# Nanobody edits against the beta-barrel protein YwiB

An arginine sits among aromatic, aliphatic and acidic side chains at this site on YwiB, a beta-barrel protein from Bacillaceae. Every structure and every change in binding described here comes from computation, not measurement.

Target sequence: MNETNGIPVRLRQVAVIRDGAHEETIALELDGIYYIKGETMYLRFAEENELGRVNNVVKIAPDEVTVLRSGAVEMRQTFRCQQEMPGHYKTMFGRWSLATKTDVIEFRYDERRKQGQLFLSYELMLEHERSGRRTLTLTFKGV

Starting nanobody: DVQLVESGGGLVQPGGSLRLSCAASESIFINATAAWYRQGPGEQRELVAVIFNDGIIHYADSVKGRFTISRDNAKNMVYLLMSNLRPEDTAVYYCNRVGGTPWGQGTQVTVSS

In silico complex, binder last:
Amino acid sequence: MNETNGIPVRLRQVAVIRDGAHEETIALELDGIYYIKGETMYLRFAEENELGRVNNVVKIAPDEVTVLRSGAVEMRQTFRCQQEMPGHYKTMFGRWSLATKTDVIEFRYDERRKQGQLFLSYELMLEHERSGRRTLTLTFKGV
Amino acid sequence: DVQLVESGGGLVQPGGSLRLSCAASESIFINATAAWYRQGPGEQRELVAVIFNDGIIHYADSVKGRFTISRDNAKNMVYLLMSNLRPEDTAVYYCNRVGGTPWGQGTQVTVSS
Repeated sequence: MNETNGIPVRLRQVAVIRDGAHEETIALELDGIYYIKGETMYLRFAEENELGRVNNVVKIAPDEVTVLRSGAVEMRQTFRCQQEMPGHYKTMFGRWSLATKTDVIEFRYDERRKQGQLFLSYELMLEHERSGRRTLTLTFKGV
Repeated sequence: DVQLVESGGGLVQPGGSLRLSCAASESIFINATAAWYRQGPGEQRELVAVIFNDGIIHYADSVKGRFTISRDNAKNMVYLLMSNLRPEDTAVYYCNRVGGTPWGQGTQVTVSS
């Protein structure tokens, strides 16, 4: 999927994390692209952080969402409703097994407005222990 | 130019609790990876806990279930809540942002009966 021309978008990613009394909201705004192949949408964007550049691919299919991150962070998360899906997370600090238990996947796309929203609600496990409940809202708008 | 100041250490009996704080002179913990490390007498500095920029948290096996890392971006603070402390937790504790911030002086935690 390299070298694909896509529709440029502005993205906003908001993650809300709850782990006991701890709650954190992490928000990012980035430029990216999307394209559609069949019934599957691909969103691509890059983020910069102190560890380095991290490239993201979000694949949105009718019954499955996959998030792939590469570069300074290597990560794979797969989301299917009512299933525990394995994944991994790797940084300069080490490698960890992930698992996601997804409750909700909602995706809306308005082709005329070139706008969409993905919502995920899931429990994250790291090395087979609960690492918190997360919601992820990813919105994009054509530029 | 960025300074890190650890605080909250002290002498505590086994089974006790302490809350460590990490203040930075600039807003460096928003969307960043922050970690706590410790160094015992004659030992190398070791990772205790990390909270990544995406919010994933990892703990060393030796502290799982007893320590909690958190951050407060509004206050530019990172914390380590330590409970059920043991003598082997005795060390100087350091916080840092990953990516080359100079180390602070650390805060001494001593667990002794």

Numbering is sequential along each chain and follows no antibody scheme. All edits are to the binder, and each design is made from and compared with the parent sequence, the best so far.

Design 1. In CDR2, Asn53 rests on target Asn49, Asp54 pairs with target Arg69 and hydrogen-bonds to Tyr89, and the Gly55 backbone bonds to target Arg134. What follows from Asn53 to Ile, Asp54 to Met and Gly55 to His? Result: The modelled interface deteriorates. No reliable pose emerges, and the lost charge pair is only one possible cause.

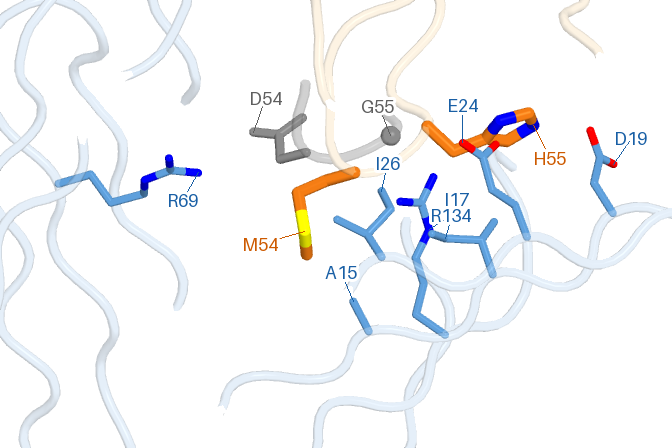
Asp54 to Met and Gly55 to His near target Arg69 and Arg134, with old side chains gray, new ones orange and target residues blue. Each close-up shows one of several predicted models, with close polar atoms joined by dashes; the text follows the consensus of the predictions, so the two can differ.

Design 2. Besides the Asp54 and Gly55 contacts, CDR2 grazes target Leu126 and Ser131 with Ile57. What do Asp54 to Ala, Gly55 to Asp and Ile57 to Gln do? Result: The modelled interface deteriorates sharply. The binder's placement is uncertain, but an acid at 55 apparently cannot stand in for one at 54.

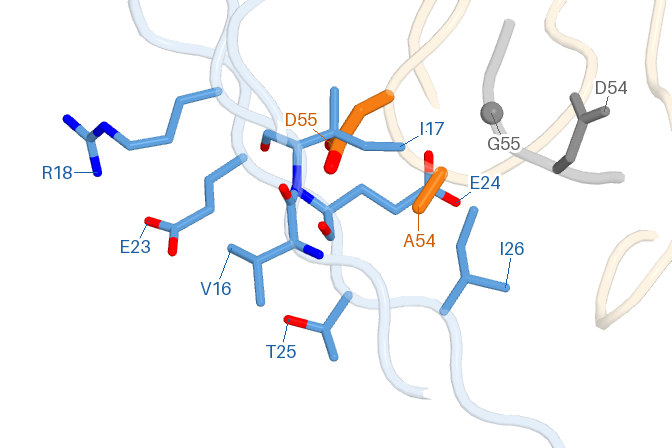
Asp54 to Ala and Gly55 to Asp, laid onto the parent's pose, near target Ile17, Glu24 and Ile26.

Design 3. Gly55 meets target Arg134 through its backbone. What happens with Gly55 to Asn alone? Result: There is a large deterioration in the modelled interface, with no dependable pose. The loop may need glycine's small size or its unusual backbone angles.

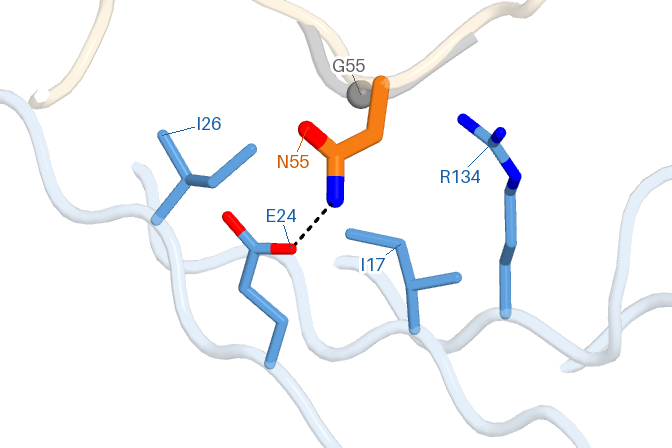
Gly55 to Asn near target Ile17, Glu24, Ile26 and Arg134.

Design 4. CDR1's Thr33 hydrogen-bonds to target Glu50, while Asp54 holds target Arg69. How does Thr33 to Ser with Asp54 to Ala fare? Result: The modelled interface deteriorates greatly, and the binder cannot be placed with confidence. Serine keeps a hydroxyl whereas alanine has no charge, making position 54 the likelier cause.

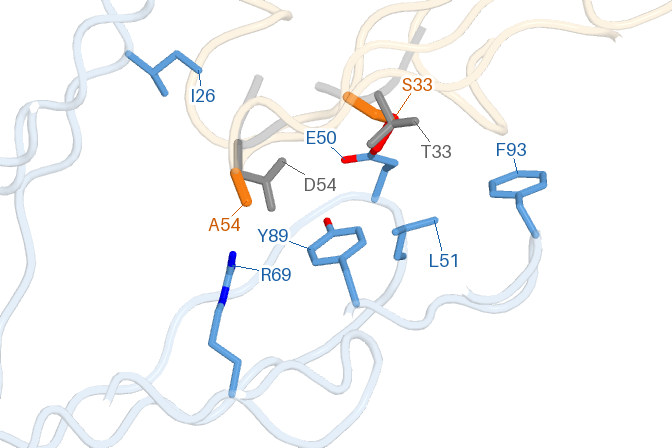
Asp54 to Ala and Thr33 to Ser near target Glu50, Arg69 and Tyr89.

Design 5. Ala32 brushes target Glu50, CDR2's Phe52 lies against target Tyr89, Thr91, Phe93 and Trp96, and Asp54 makes its salt bridge. What of Ala32 to Arg, Phe52 to Tyr and Asp54 to Gly? Result: Together they make the modelled interface deteriorate badly. No trustworthy pose is available to explain it, and the three effects cannot be separated.

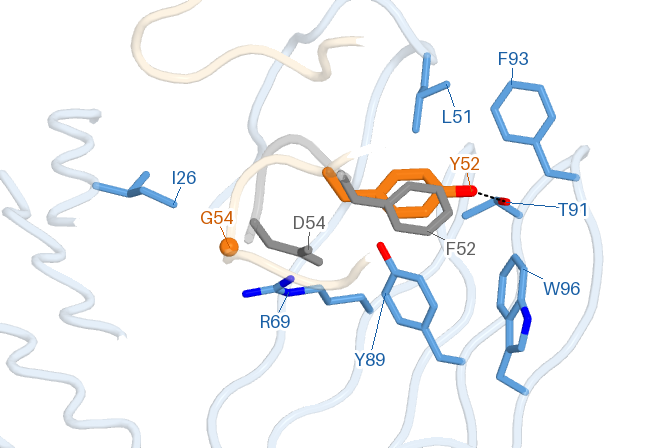
Phe52 to Tyr and Asp54 to Gly near target Arg69, Tyr89 and Phe93.

Design 6. CDR1's Asn31 skims the target around Ala27, Asn53 rests on target Asn49, and Asp54 engages target Arg69, Tyr89 and Arg134. What comes of Asn31 to Ser, Asn53 to Ile and Asp54 to His? Result: The modelled interface deteriorates. Ser31 touches only lightly, Ile53 still meets Asn49, and His54 hydrogen-bonds to target Glu47, Arg69 and Tyr89. These bonds may not repay the lost salt bridge and Arg134 bond.

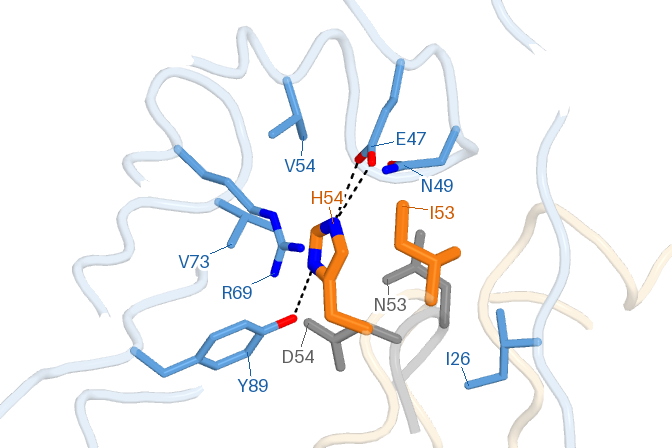
Asp54 to His and Asn53 to Ile near target Glu47, Asn49, Arg69 and Tyr89.

Design 7. Ile57 makes only glancing contact with target Leu126 and Ser131. What does Ile57 to Lys do? Result: The modelled interface improves, and Lys57 joins the parent sequence. It lies near target Asp19, so charge attraction is a plausible reason. Binder Asn31 and Asn73 gain hydrogen bonds to the target backbone at Ala27 and Thr25, while Gly55 and His58 lose theirs to target Arg134 and Trp96.

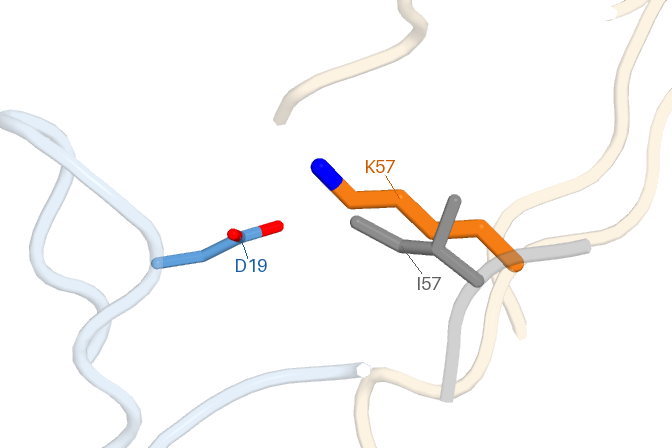
Ile57 to Lys near target Asp19.

Design 8. Thr33 now leans on target Glu50 and Leu51, its backbone bonded to Glu50. How does Thr33 to Asn fare? Result: The modelled interface deteriorates steeply. Asn33 adds a hydrogen bond to Glu50, but Asn31 loses its bond to target Ala27 and Phe52 leaves target Trp96. Such shifts may outweigh the local gain.

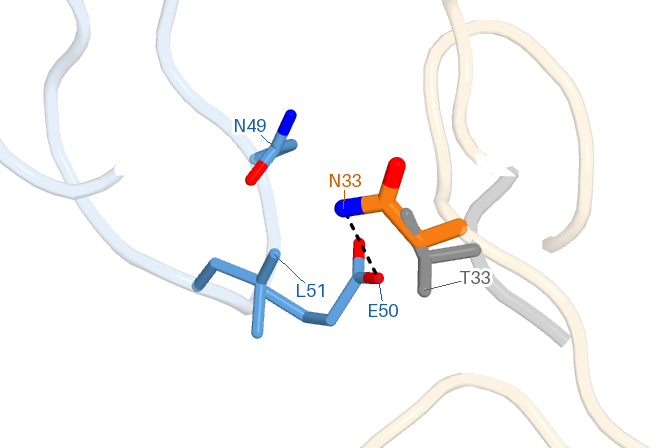
Thr33 to Asn near target Asn49, Glu50 and Leu51.

Design 9. Thr33 sits on target Glu50 and Leu51, whereas CDR3's Gly99 has no lasting contact. What if Thr33 to Asn comes with Gly99 to Asn? Result: The modelled interface deteriorates. Asn33 bonds to target Asn49 and Glu50, and Asn99 grazes target Leu51 and Met92, but the same Ala27 and Trp96 contacts go. The setback is smaller than in design 8, suggesting that Asn99 helps.

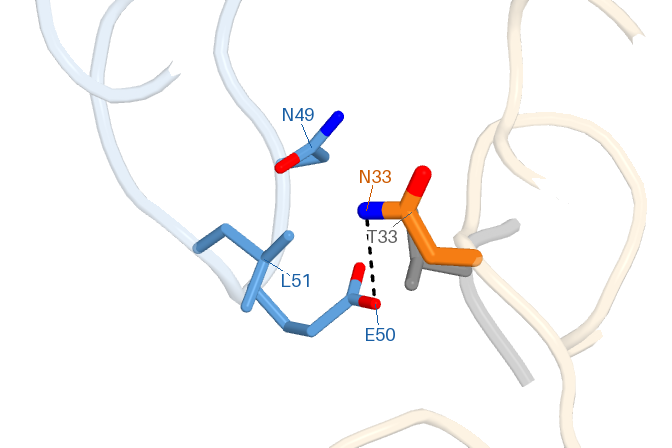
Thr33 to Asn beside target Asn49, Glu50 and Leu51.

Design 10. CDR2's His58 lies on target Trp96, while Ala34 and Gly99 make no steady contact. What follows Ala34 to Val, His58 to Val and Gly99 to Asn? Result: The modelled interface improves, and all three are carried forward. Val58 stays on Trp96, Val34 stays off the target, Asn99 brushes target Glu50, and Gly55 regains target Arg134. A compact nonpolar group may suit the tryptophan ring, though no single edit can be credited.

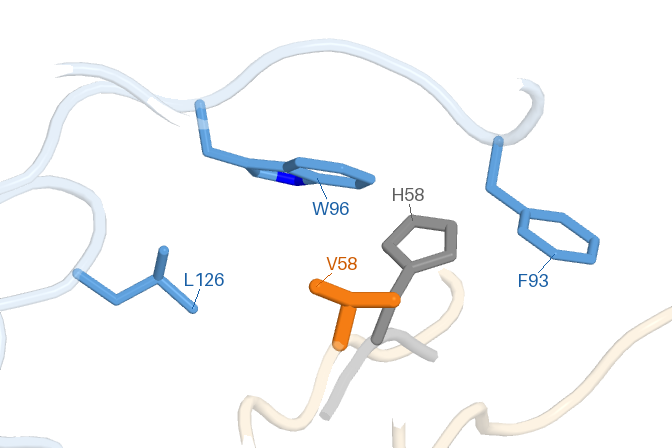
His58 to Val near target Phe93, Trp96 and Leu126.

Design 11. Asn31 bonds to target Ala27, CDR2's Val50 touches target Phe93, and Phe52 nestles in the target's aromatic patch. What do Asn31 to Thr, Val50 to Ala and Phe52 to Tyr bring? Result: The modelled interface deteriorates severely. Tyr52 hydrogen-bonds to target Thr91 but leaves Trp96, Thr31 disengages, and Thr33 loses its bond to target Glu50. Ala50 still reaches Phe93, but the losses probably outweigh the gains.

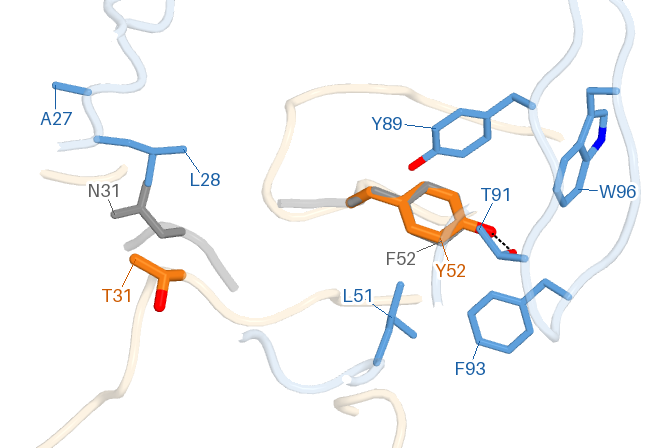
Phe52 to Tyr and Asn31 to Thr near target Ala27, Thr91 and Trp96.

Design 12. Val50 and Phe52 both press against target Phe93. What happens with Val50 to Ala and Phe52 to Trp? Result: A large deterioration of the modelled interface follows, with no settled pose. Tryptophan may be too bulky, or the loss of valine, shared with design 11, may matter.

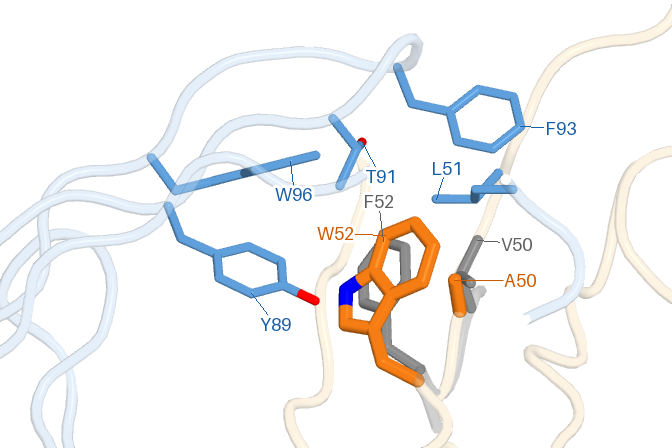
Phe52 to Trp and Val50 to Ala near target Tyr89, Phe93 and Trp96.

Design 13. Asp54 bonds to target Arg69, Tyr89 and Arg134. What does Asp54 to Leu do alone? Result: The modelled interface deteriorates sharply. Of those bonds, only the backbone one to Arg134 survives. Leucine is similarly branched but nonpolar, which points to the carboxylate as the important feature.

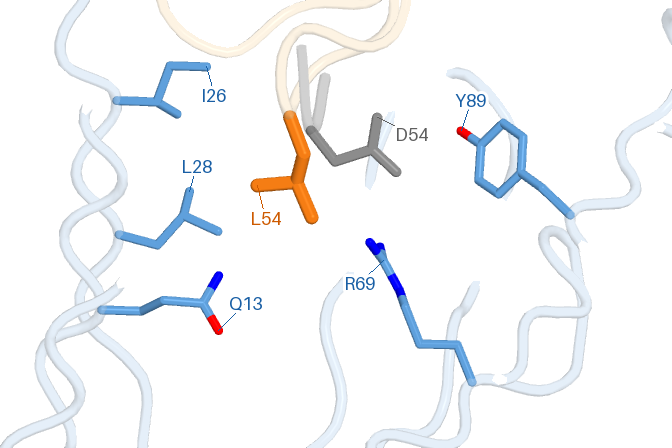
Asp54 to Leu near target Ile26, Arg69 and Tyr89.

Design 14. Asp54 pairs with target Arg69, and nearby Ile56 rests on target Tyr89. What about Asp54 to Leu with Ile56 to Glu? Result: The modelled interface deteriorates greatly. Glu56 takes over the Arg69 salt bridge, but Leu54 makes only faint contacts and Phe52 leaves target Trp96. The acid's position seems to matter as well as its charge.

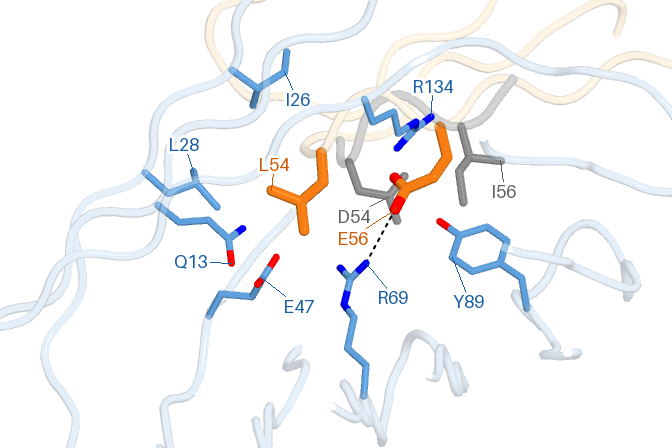
Asp54 to Leu and Ile56 to Glu near target Arg69, Tyr89 and Arg134.

Design 15. CDR2's Ile51 just reaches target Glu24. How does Ile51 to Asp fare? Result: The modelled interface is essentially unchanged, and the edit is not kept. Asp51 puts a negative charge beside Glu24, while binder Lys57 forms a salt bridge with that glutamate, perhaps offsetting the repulsion.

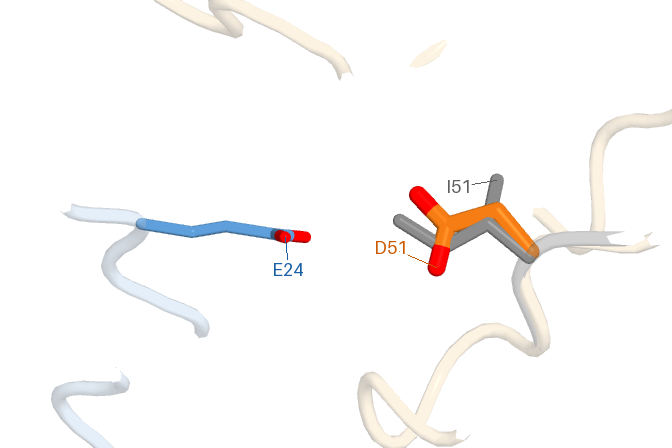
Ile51 to Asp near target Glu24.

Design 16. Phe52 occupies the aromatic patch, Asp54 holds target Arg69, and Gly55 bonds to target Arg134. What follows Phe52 to Val, Asp54 to Gln and Gly55 to Ala? Result: The modelled interface deteriorates heavily, leaving the pose uncertain. Losing the ring, the charge and the flexibility could each contribute.

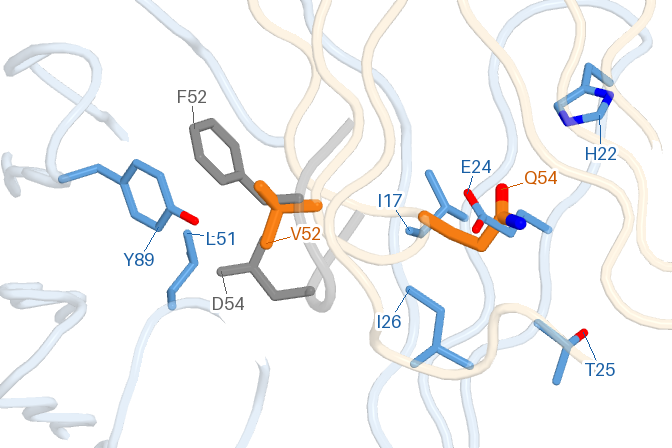
Phe52 to Val and Asp54 to Gln, laid onto the parent's pose, near target Ile26, Leu51 and Tyr89.

Design 17. Val58 lies against target Trp96. What does Val58 to Trp do? Result: The modelled interface deteriorates steeply. Trp58 still meets Trp96 and CDR3 gains contacts with target Glu50, while Thr33 leaves target Leu51. The contacts do not explain so large a loss, though excess bulk might.

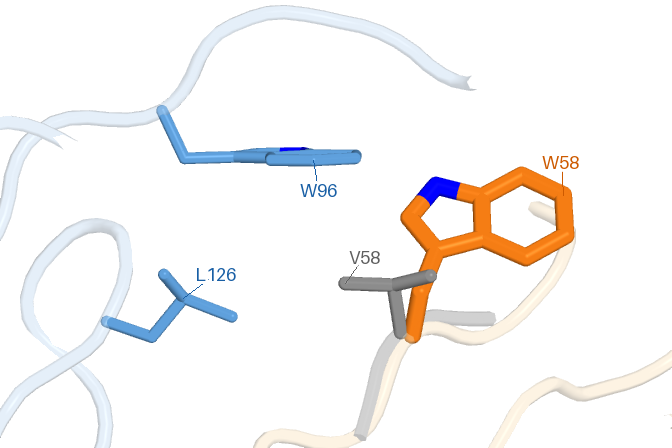
Val58 to Trp near target Trp96 and Leu126.

Design 18. In CDR1, Phe29 has no stable target contact, while Thr33 touches target Leu51 and bonds through its backbone to Glu50. What comes of Phe29 to Leu with Thr33 to Asn? Result: The modelled interface improves, and both edits are kept. Asn33 adds hydrogen bonds to target Asn49 and Glu50, and binder Arg97 and Asn99 also engage Glu50, although Phe52 leaves target Trp96. Since Asn33 fared poorly before, its value may depend on Leu29 or on the edits from design 10.

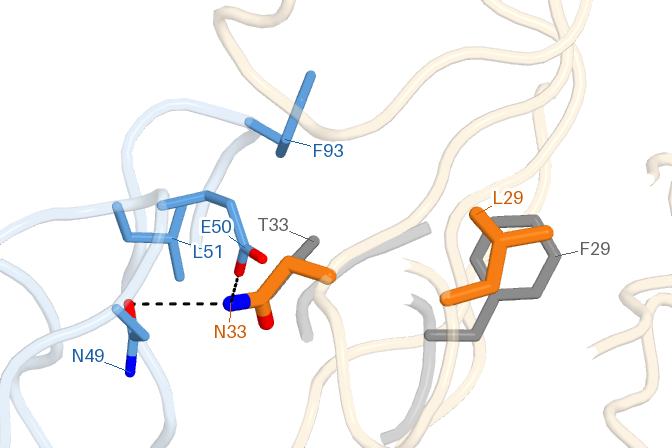
Thr33 to Asn and Phe29 to Leu, with target Asn49, Glu50, Leu51 and Phe93.

Design 18 is the best overall, with a confidently predicted interface that is greatly improved over the start. It carries Phe29 to Leu, Thr33 to Asn, Ala34 to Val, Ile57 to Lys, His58 to Val and Gly99 to Asn.

Final sequence: DVQLVESGGGLVQPGGSLRLSCAASESILINANVAWYRQGPGEQRELVAVIFNDGIKVYADSVKGRFTISRDNAKNMVYLLMSNLRPEDTAVYYCNRVNGTPWGQGTQVTVSS

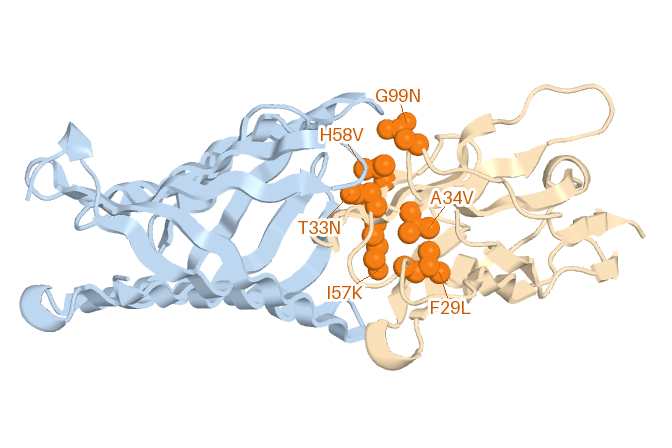
The whole final complex, target pale blue and binder pale orange, with side chains that differ from the start as orange spheres.

The predictions favor a binder anchored by CDR2, with aspartate at 54 facing target Arg69 and Tyr89 and glycine at 55. They favor phenylalanine at 52 and modest nonpolar side chains at 47, 50, 56, 58 and 98 over the target's patch of Leu51, Tyr89, Phe93 and Trp96. Positive charges suit the surrounding acids: binder Lys57, Arg71 and Arg97 end up paired with target Asp19, Glu24 and Glu50. Asparagines at 33 and 99 can hydrogen-bond around target Glu50, though Asn33 is favored only alongside the other final edits.

The predictions argue against removing or moving the acid at 54, replacing Gly55, or putting tryptophan at 58. Changes at 50 and 52 also fare poorly, though they appear only in combination with other edits.